# Designing a nanobody against a BrnT family toxin

The target is a BrnT family toxin from Microcystis, possibly one domain of it: MKFDSFEWDESKRCSNIEKHNVDFEEILDLFDTSLYEIPDNRRGYGEKRTIAFGELEKQVYCLVYTLRGKSCRLISARRANERKRKAYYSFLKGR

The starting nanobody (VHH) is: QVQLQESGGGLVQAGGSLRLSCAASGNIIRYNDMGWYRQAPGKEREFVAAIGPGDRTNYADSVKGRFTISRDNAKNTVYLQMNSLKPEDTAVYYCASVFLDYWGQGTQVTVSS

The predicted pose of the binder on its target:
Amino acid sequence: MKFDSFEWDESKRCSNIEKHNVDFEEILDLFDTSLYEIPDNRRGYGEKRTIAFGELEKQVYCLVYTLRGKSCRLISARRANERKRKAYYSFLKGR
Amino acid sequence: QVQLQESGGGLVQAGGSLRLSCAASGNIIRYNDMGWYRQAPGKEREFVAAIGPGDRTNYADSVKGRFTISRDNAKNTVYLQMNSLKPEDTAVYYCASVFLDYWGQGTQVTVSS
Repeated sequence: MKFDSFEWDESKRCSNIEKHNVDFEEILDLFDTSLYEIPDNRRGYGEKRTIAFGELEKQVYCLVYTLRGKSCRLISARRANERKRKAYYSFLKGR
Repeated sequence: QVQLQESGGGLVQAGGSLRLSCAASGNIIRYNDMGWYRQAPGKEREFVAAIGPGDRTNYADSVKGRFTISRDNAKNTVYLQMNSLKPEDTAVYYCASVFLDYWGQGTQVTVSS
């Protein structure tokens, strides 16, 4: 297992539910699956973030997280839109 | 912020060929899946072709055998070679890194019969 624990800002968790209808607590099982991970080069100002795509219960999710020691700090989570979902199945899931 | 800029579009007769280019600011093309998408008037934007790290390619069925995606990491550029063009290929073509949500402004391709 890559992480010992998960963490997040509680206000970010609430905001994420409001904006994306996704609760960080409900998608942690994604980290027990095969995730496609991409370095987030959009944020070149010091903080390193990882963008991850994975499937849980036939739904593709897009997560953003950082590492804090052995802890995974979740920043955002949302369901992939249709275009990203199709790309996930075409490029990533199918190898 | 990464910018993607397409070029090479234009008017071409059916059966002709056209080569699109997509230049990226920043070193995004070498390490990411890059793709071409297109949108005809009144239709949804549809997948055309993709190229990933290690140069694995994927194509929409409607363009297989006619279009070739490639990249030049030294020039930080992705290409779409379009051969045997048909009027139904008429669309605005977009270069994208879909997983990072970067899109170009698009370049118009018009195929006359």

Residues are numbered sequentially along each chain, with no antibody numbering scheme. The target site combines a helical stretch (R83, K84, A87, Y88, F91), strand residues (Y36, I38, F53) and a loop carrying R42. All structures and effects on binding described here come from computation, not experiment.

Each step makes one or more replacements in the reference, the best nanobody so far.

## The CDR loops along the helix and strands

What does R56N, in CDR2, do to the starting design? The prediction is essentially unchanged. Binder R56 only grazes target R95, while the shorter, neutral asparagine rests against target F91. The exchange brings no evident advantage, so the starting design remains the reference.

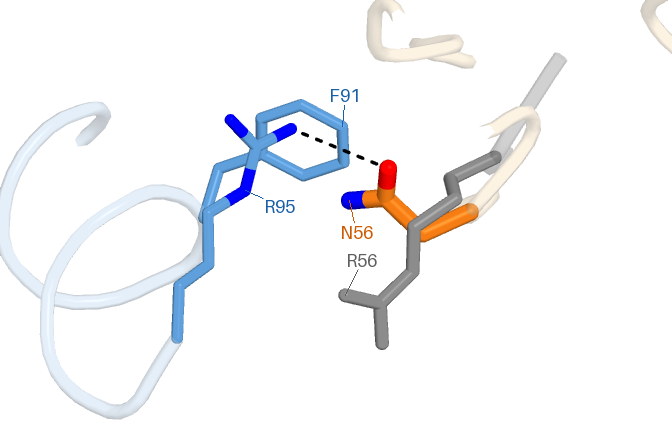
Binder R56N is shown with target F91 and R95, with the old side chain gray, the new one orange and target residues blue. Each close-up shows one of several predicted models, with close polar atoms joined by dashes; only those that persist from model to model count as bonds in the text.

How does D33N in CDR1 fare with F99Q and L100F in CDR3? The variant comes out far behind in the prediction and is dropped. In the reference, binder D33 hydrogen-bonds to target Y36, L100 touches target I38, and F99 lies against target I38, F53, A87, Y88, F91 and L92. The variant cannot be placed reliably. Polar glutamine probably suits that hydrophobic patch poorly, though any of the replacements could contribute.

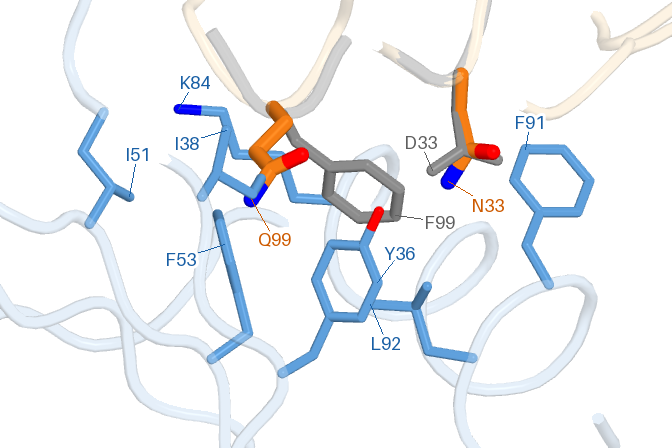
F99Q and D33N are laid onto the earlier pose, near target Y36, I38, F53 and F91.

What follows from N32D and D33Y in CDR1 with N58D in CDR2? The predicted effect is strongly positive, and this becomes the reference. Binder Y33 gives up the aspartate's hydrogen bond to target Y36, but lies against target Y36, A87, S90 and F91 and hydrogen-bonds to the F91 backbone. Binder D58 trades packing on F91 for a salt bridge with target K86, while position 32 stays peripheral. Binder Y31 also gains a backbone hydrogen bond to target Y36. A broad ring and acids facing a basic helix both make chemical sense, but their contributions cannot be separated.

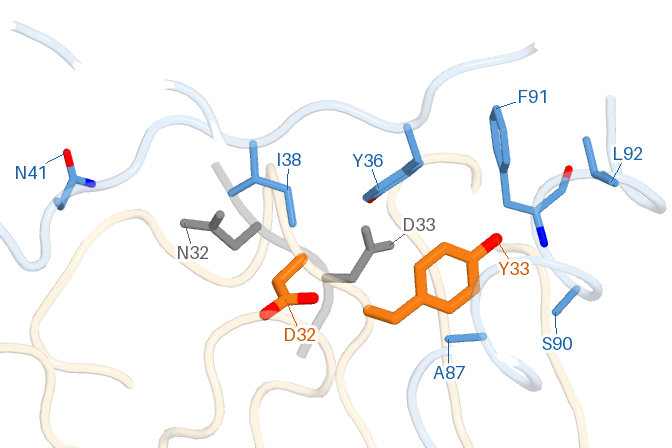
D33Y and N32D appear with target Y36, I38, A87, S90 and F91.

What about Y31D and D32N in CDR1 with D58Y in CDR2? This variant falls far behind in the prediction and is discarded. Binder Y31 has a backbone hydrogen bond to target Y36 and packs against P39, whereas D31 holds no lasting contact. Binder N32 merely brushes target I38, and Y58 swaps the K86 salt bridge for contact with target F91. The pose shifts, and binder Y33 leaves target A87 and S90. Extra packing around F91 apparently does not compensate.

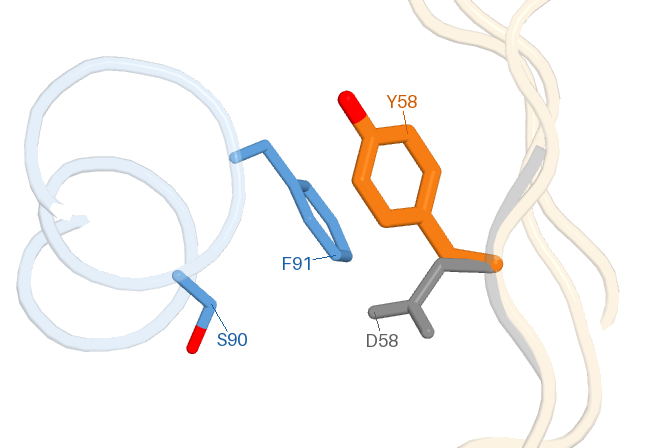
D58Y is drawn with target S90 and F91, with the old binder laid onto the new pose.

Where do D32W in CDR1, D58I in CDR2 and D101A in CDR3 lead? The predicted effect is strongly negative, so the reference stands. No dependable pose emerges. Binder D32 has little contact to lose, but D58 pairs with target K86, and D101 with target R83 and K84. Uncharged replacements cannot form those salt bridges, a plausible reason for the result.

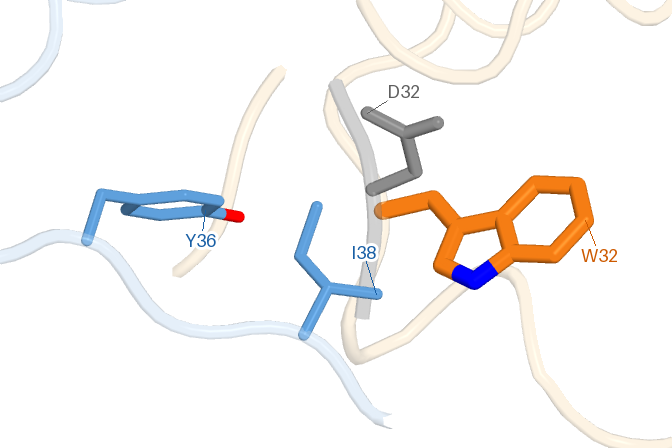
D32W is laid onto the earlier pose beside target Y36 and I38.

## CDR3 beside target R42, R83 and K84

Does Y102W, in CDR3, change matters? The two designs are about level in the prediction, and tyrosine is retained. Either ring packs against target R42, as aromatic faces often do with arginine. Binder L100 also reaches R42 in the variant, without apparent benefit.

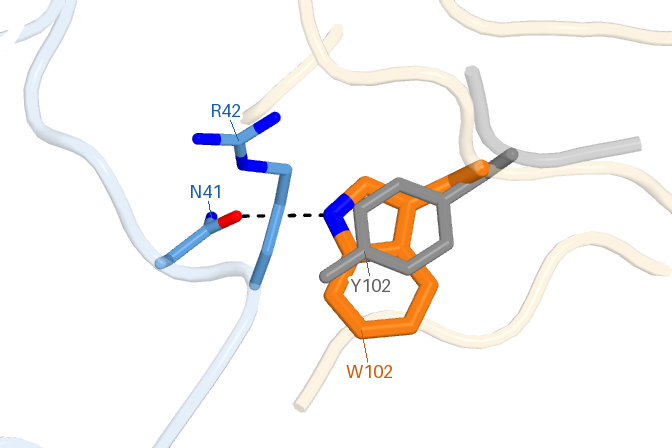
Y102W is shown next to target N41 and R42.

And D101I, one position earlier in CDR3? It comes out far behind in the prediction and is set aside. The reference aspartate forms salt bridges with target R83 and K84, and with isoleucine the complex has no trustworthy pose. This replacement is made alone, so the loss traces to position 101. The basic patch seems to need an opposing charge.

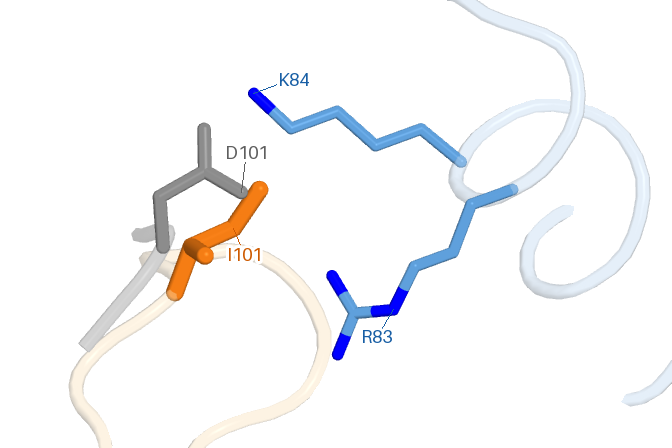
D101I is shown with target R83 and K84.

What happens with R56Q in CDR2 plus F99T and D101Q in CDR3? The predicted effect is again strongly negative, and the reference is kept. The pose is too uncertain to read contacts from. Binder R56 only skims target S90 and G94, so the CDR3 replacements are likelier causes. Threonine is small for the hydrophobic patch that F99 covers, and glutamine lacks the charge that D101 offers target R83 and K84.

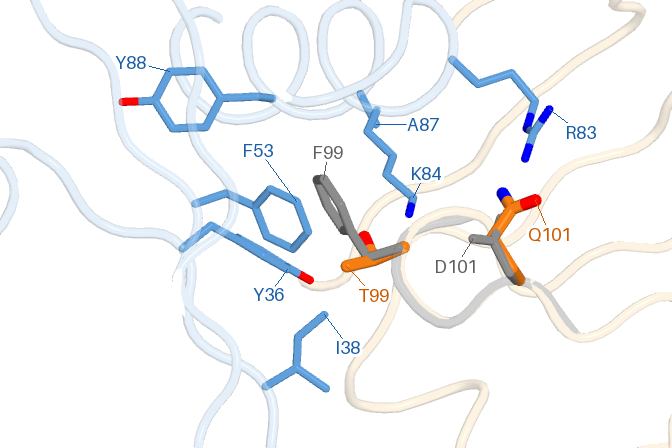
F99T and D101Q are laid onto the earlier pose among target Y36, I38, F53, R83, K84, A87 and Y88.

## The loops around target Y36 and I38

How do Y33L in CDR1 and P53S and R56P in CDR2 compare with the reference? They come out behind in the prediction and are not kept. Binder L33 still touches target A87 and F91, but lacks the tyrosine's reach to Y36 and S90 and its hydrogen bond. Binder S53 scarcely meets target Y36, where proline packs. Binder P56 gains target F91, while D58 loses its salt bridge. Thinner coverage of Y36 may be part of the cost.

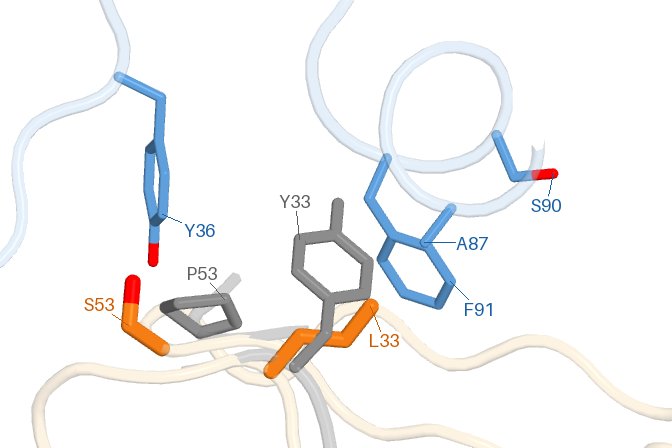
Y33L and P53S appear with target Y36, A87, S90 and F91.

What comes of D32E in CDR1, P53D in CDR2 and L100H in CDR3? The predicted effect is negative, leaving the reference in place. Binder H100 keeps the leucine's contact with target I38, adds R42 and I51, and hydrogen-bonds to the P39 backbone. However, binder E32 has no persistent contact, D53 hardly reaches target Y36, and Y33 loses both its packing on Y36 and its hydrogen bond to target F91. Gains at one position need not offset losses elsewhere.

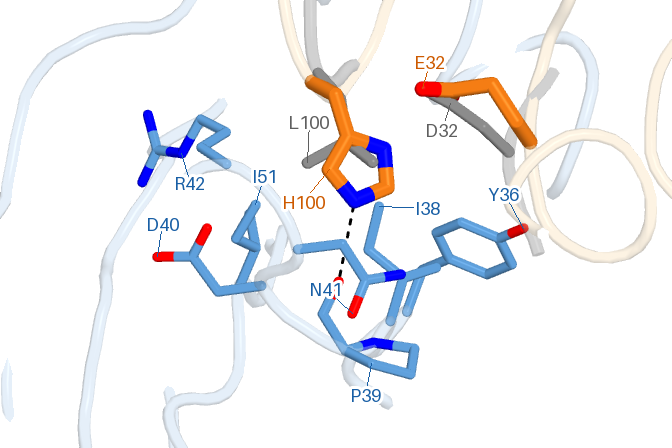
L100H and D32E are drawn with target Y36, I38, P39, R42 and I51.

What is the result of Y31Q and Y33S in CDR1 with D101E in CDR3? The variant trails far behind in the prediction and is dropped. Binder E101 preserves the salt bridges with target R83 and K84 and adds a hydrogen bond to N81. Binder Q31, however, loses the backbone hydrogen bond to target Y36, and S33 touches only target F91. Since the charge pairing survives, the missing CDR1 rings are the likelier explanation.

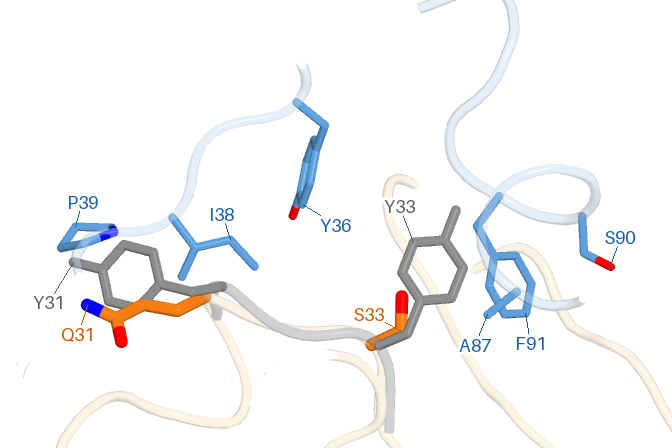
Y33S and Y31Q are shown with target Y36, I38, P39, A87, S90 and F91.

What if D101E comes instead with Y31L in CDR1 and F99M in CDR3? The prediction barely moves, and the reference stays. Binder L31 keeps the backbone hydrogen bond to target Y36 and packs against I38 and P39. Binder M99 covers the phenylalanine's patch except for target I38, and E101 pairs with target K84, though not R83. Preserving hydrophobic bulk and charge seems sufficient here. Binder D58 loses its salt bridge to target K86, which suggests that this pairing is dispensable.

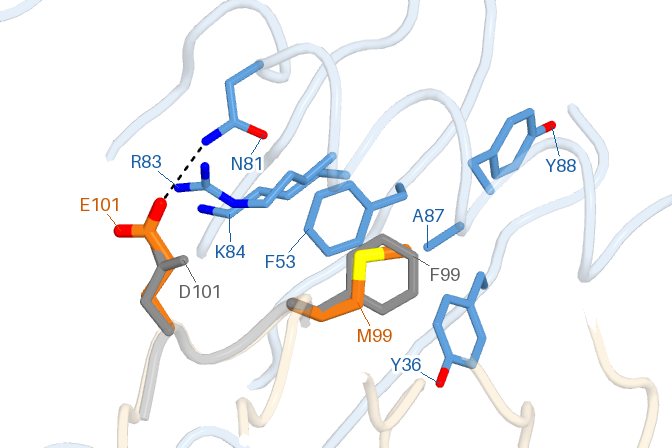
F99M and D101E appear with target Y36, F53, N81, R83, K84, A87 and Y88.

## CDR1 and CDR2 near the target helix

What do R30S in CDR1 and D55G in CDR2 do? The pair comes out ahead in the prediction and forms the new reference. Neither position holds a lasting target contact before or after, although binder Y31 gains packing against target I38. The contacts do not readily explain the gain.

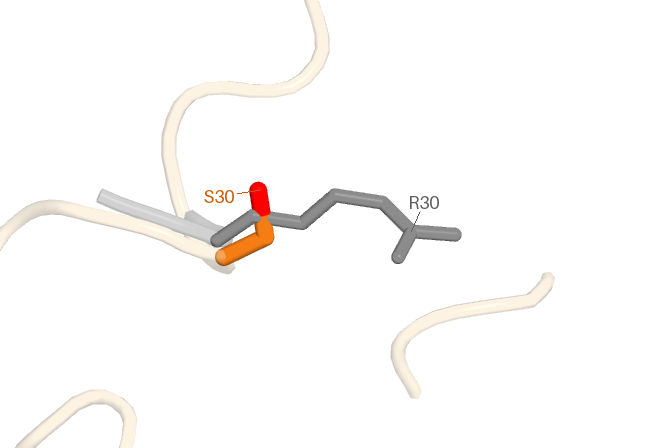
R30S is shown with no target residue close enough to draw.

How does G52W, in CDR2, fare? Its predicted effect is positive, and it is carried into the reference. Glycine makes no steady contact, whereas tryptophan lies against target Y36, S90 and F91 and hydrogen-bonds to S90. Binder Y33 gives up its packing on Y36 and S90 and its hydrogen bond to F91. Meanwhile binder D32 settles against target I38, and R56 hydrogen-bonds to the target S90 backbone. This lone replacement earns the credit, probably because a large ring with a hydrogen-bond donor suits this mixed aromatic and polar surface.

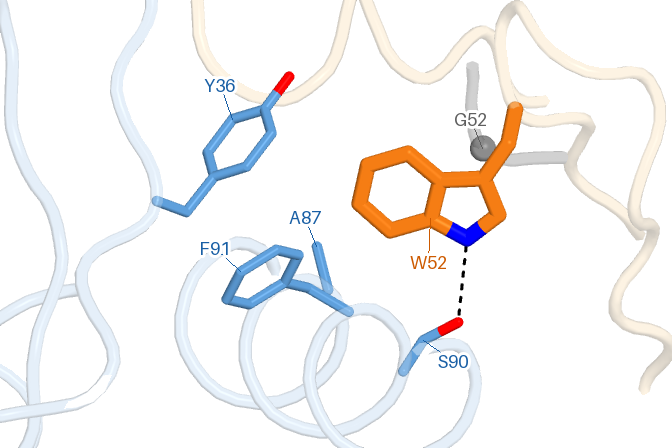
G52W is drawn with target Y36, A87, S90 and F91.

What does Y33H, in CDR1, do on this background? It comes out far behind in the prediction, so tyrosine stays. Binder Y33 packs against target A87, which the smaller, more polar histidine only grazes. That modest contact change hardly explains so large an effect. The tyrosine may also support the binder's own loops, including W52.

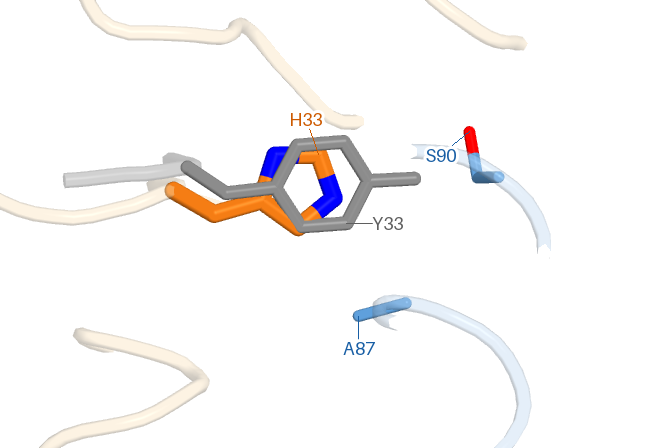
Y33H is shown beside target A87 and S90.

What about D32N in CDR1 with W52G and D58N in CDR2? The predicted effect is strongly negative, and the variant is discarded. No reliable pose is found. In the reference, binder D32 touches target I38, W52 spans target Y36, S90 and F91, and D58 now hydrogen-bonds to S90. Earlier references have G52 and still do well in the prediction, so removing the aspartates probably contributes.

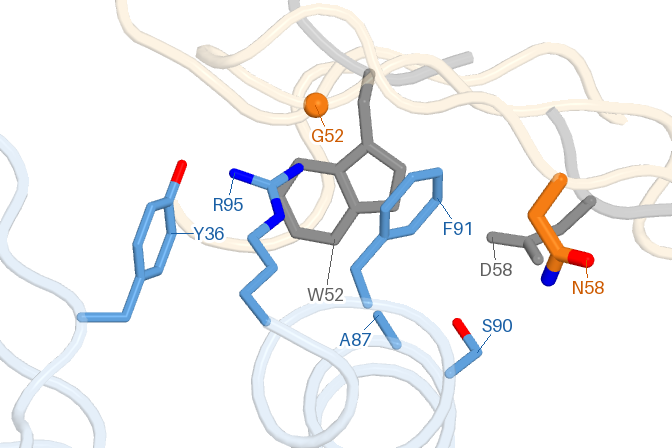
W52G and D58N appear with target Y36, A87, S90, F91 and R95.

How does S30E in CDR1 fare with W52M and D58N in CDR2? This variant lands far behind in the prediction, and the reference holds. Position 30 stays clear of the target. Binder M52 retains only target F91, and N58 loses the hydrogen bond to target S90. Binder R56 also loses its hydrogen bond to S90, and D101 its salt bridge with target K84. Disrupted bonding around S90 is a plausible cause, though no single replacement can be blamed.

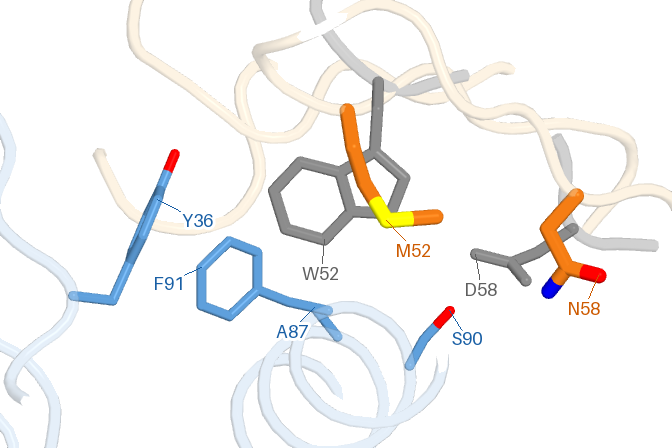
W52M and D58N are shown with target Y36, A87, S90 and F91.

## The whole interface

The best design is the reference formed at the G52W step: QVQLQESGGGLVQAGGSLRLSCAASGNIISYDYMGWYRQAPGKEREFVAAIWPGGRTDYADSVKGRFTISRDNAKNTVYLQMNSLKPEDTAVYYCASVFLDYWGQGTQVTVSS

It carries R30S, N32D, D33Y, G52W, D55G and N58D. It comes out far ahead of the start in the prediction, with a confidently modelled interface.

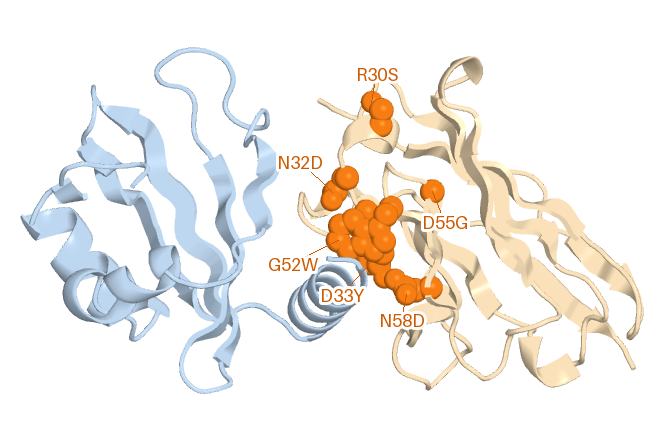
The final complex shows the target in pale blue, the binder in pale orange and the side chains that differ from the start as orange spheres.

In CDR3, the predictions favor an acid at binder position 101, facing target R83 and K84. They also favor a large hydrophobic residue at 99, covering target Y36, I38, F53, A87 and Y88. Aspartate and phenylalanine serve, while glutamate and methionine appear tolerable in one combination. At binder 102, either tyrosine or tryptophan suits target R42.

In CDR1 and CDR2, the predictions favor tyrosine at 33 against target A87, and tryptophan at 52 across target Y36, S90 and F91. Binder R56 and D58 add hydrogen bonds to S90. Aspartates at 32 and 58, tyrosine or leucine at 31, and the S30 and G55 pair also look worth keeping, although none is tested alone.

The clearest things to avoid are an uncharged residue at binder 101 and a smaller side chain at 33. Evidence from combined replacements also argues against polar residues at 31 or 99 and against disturbing the hydrogen bonds to target S90.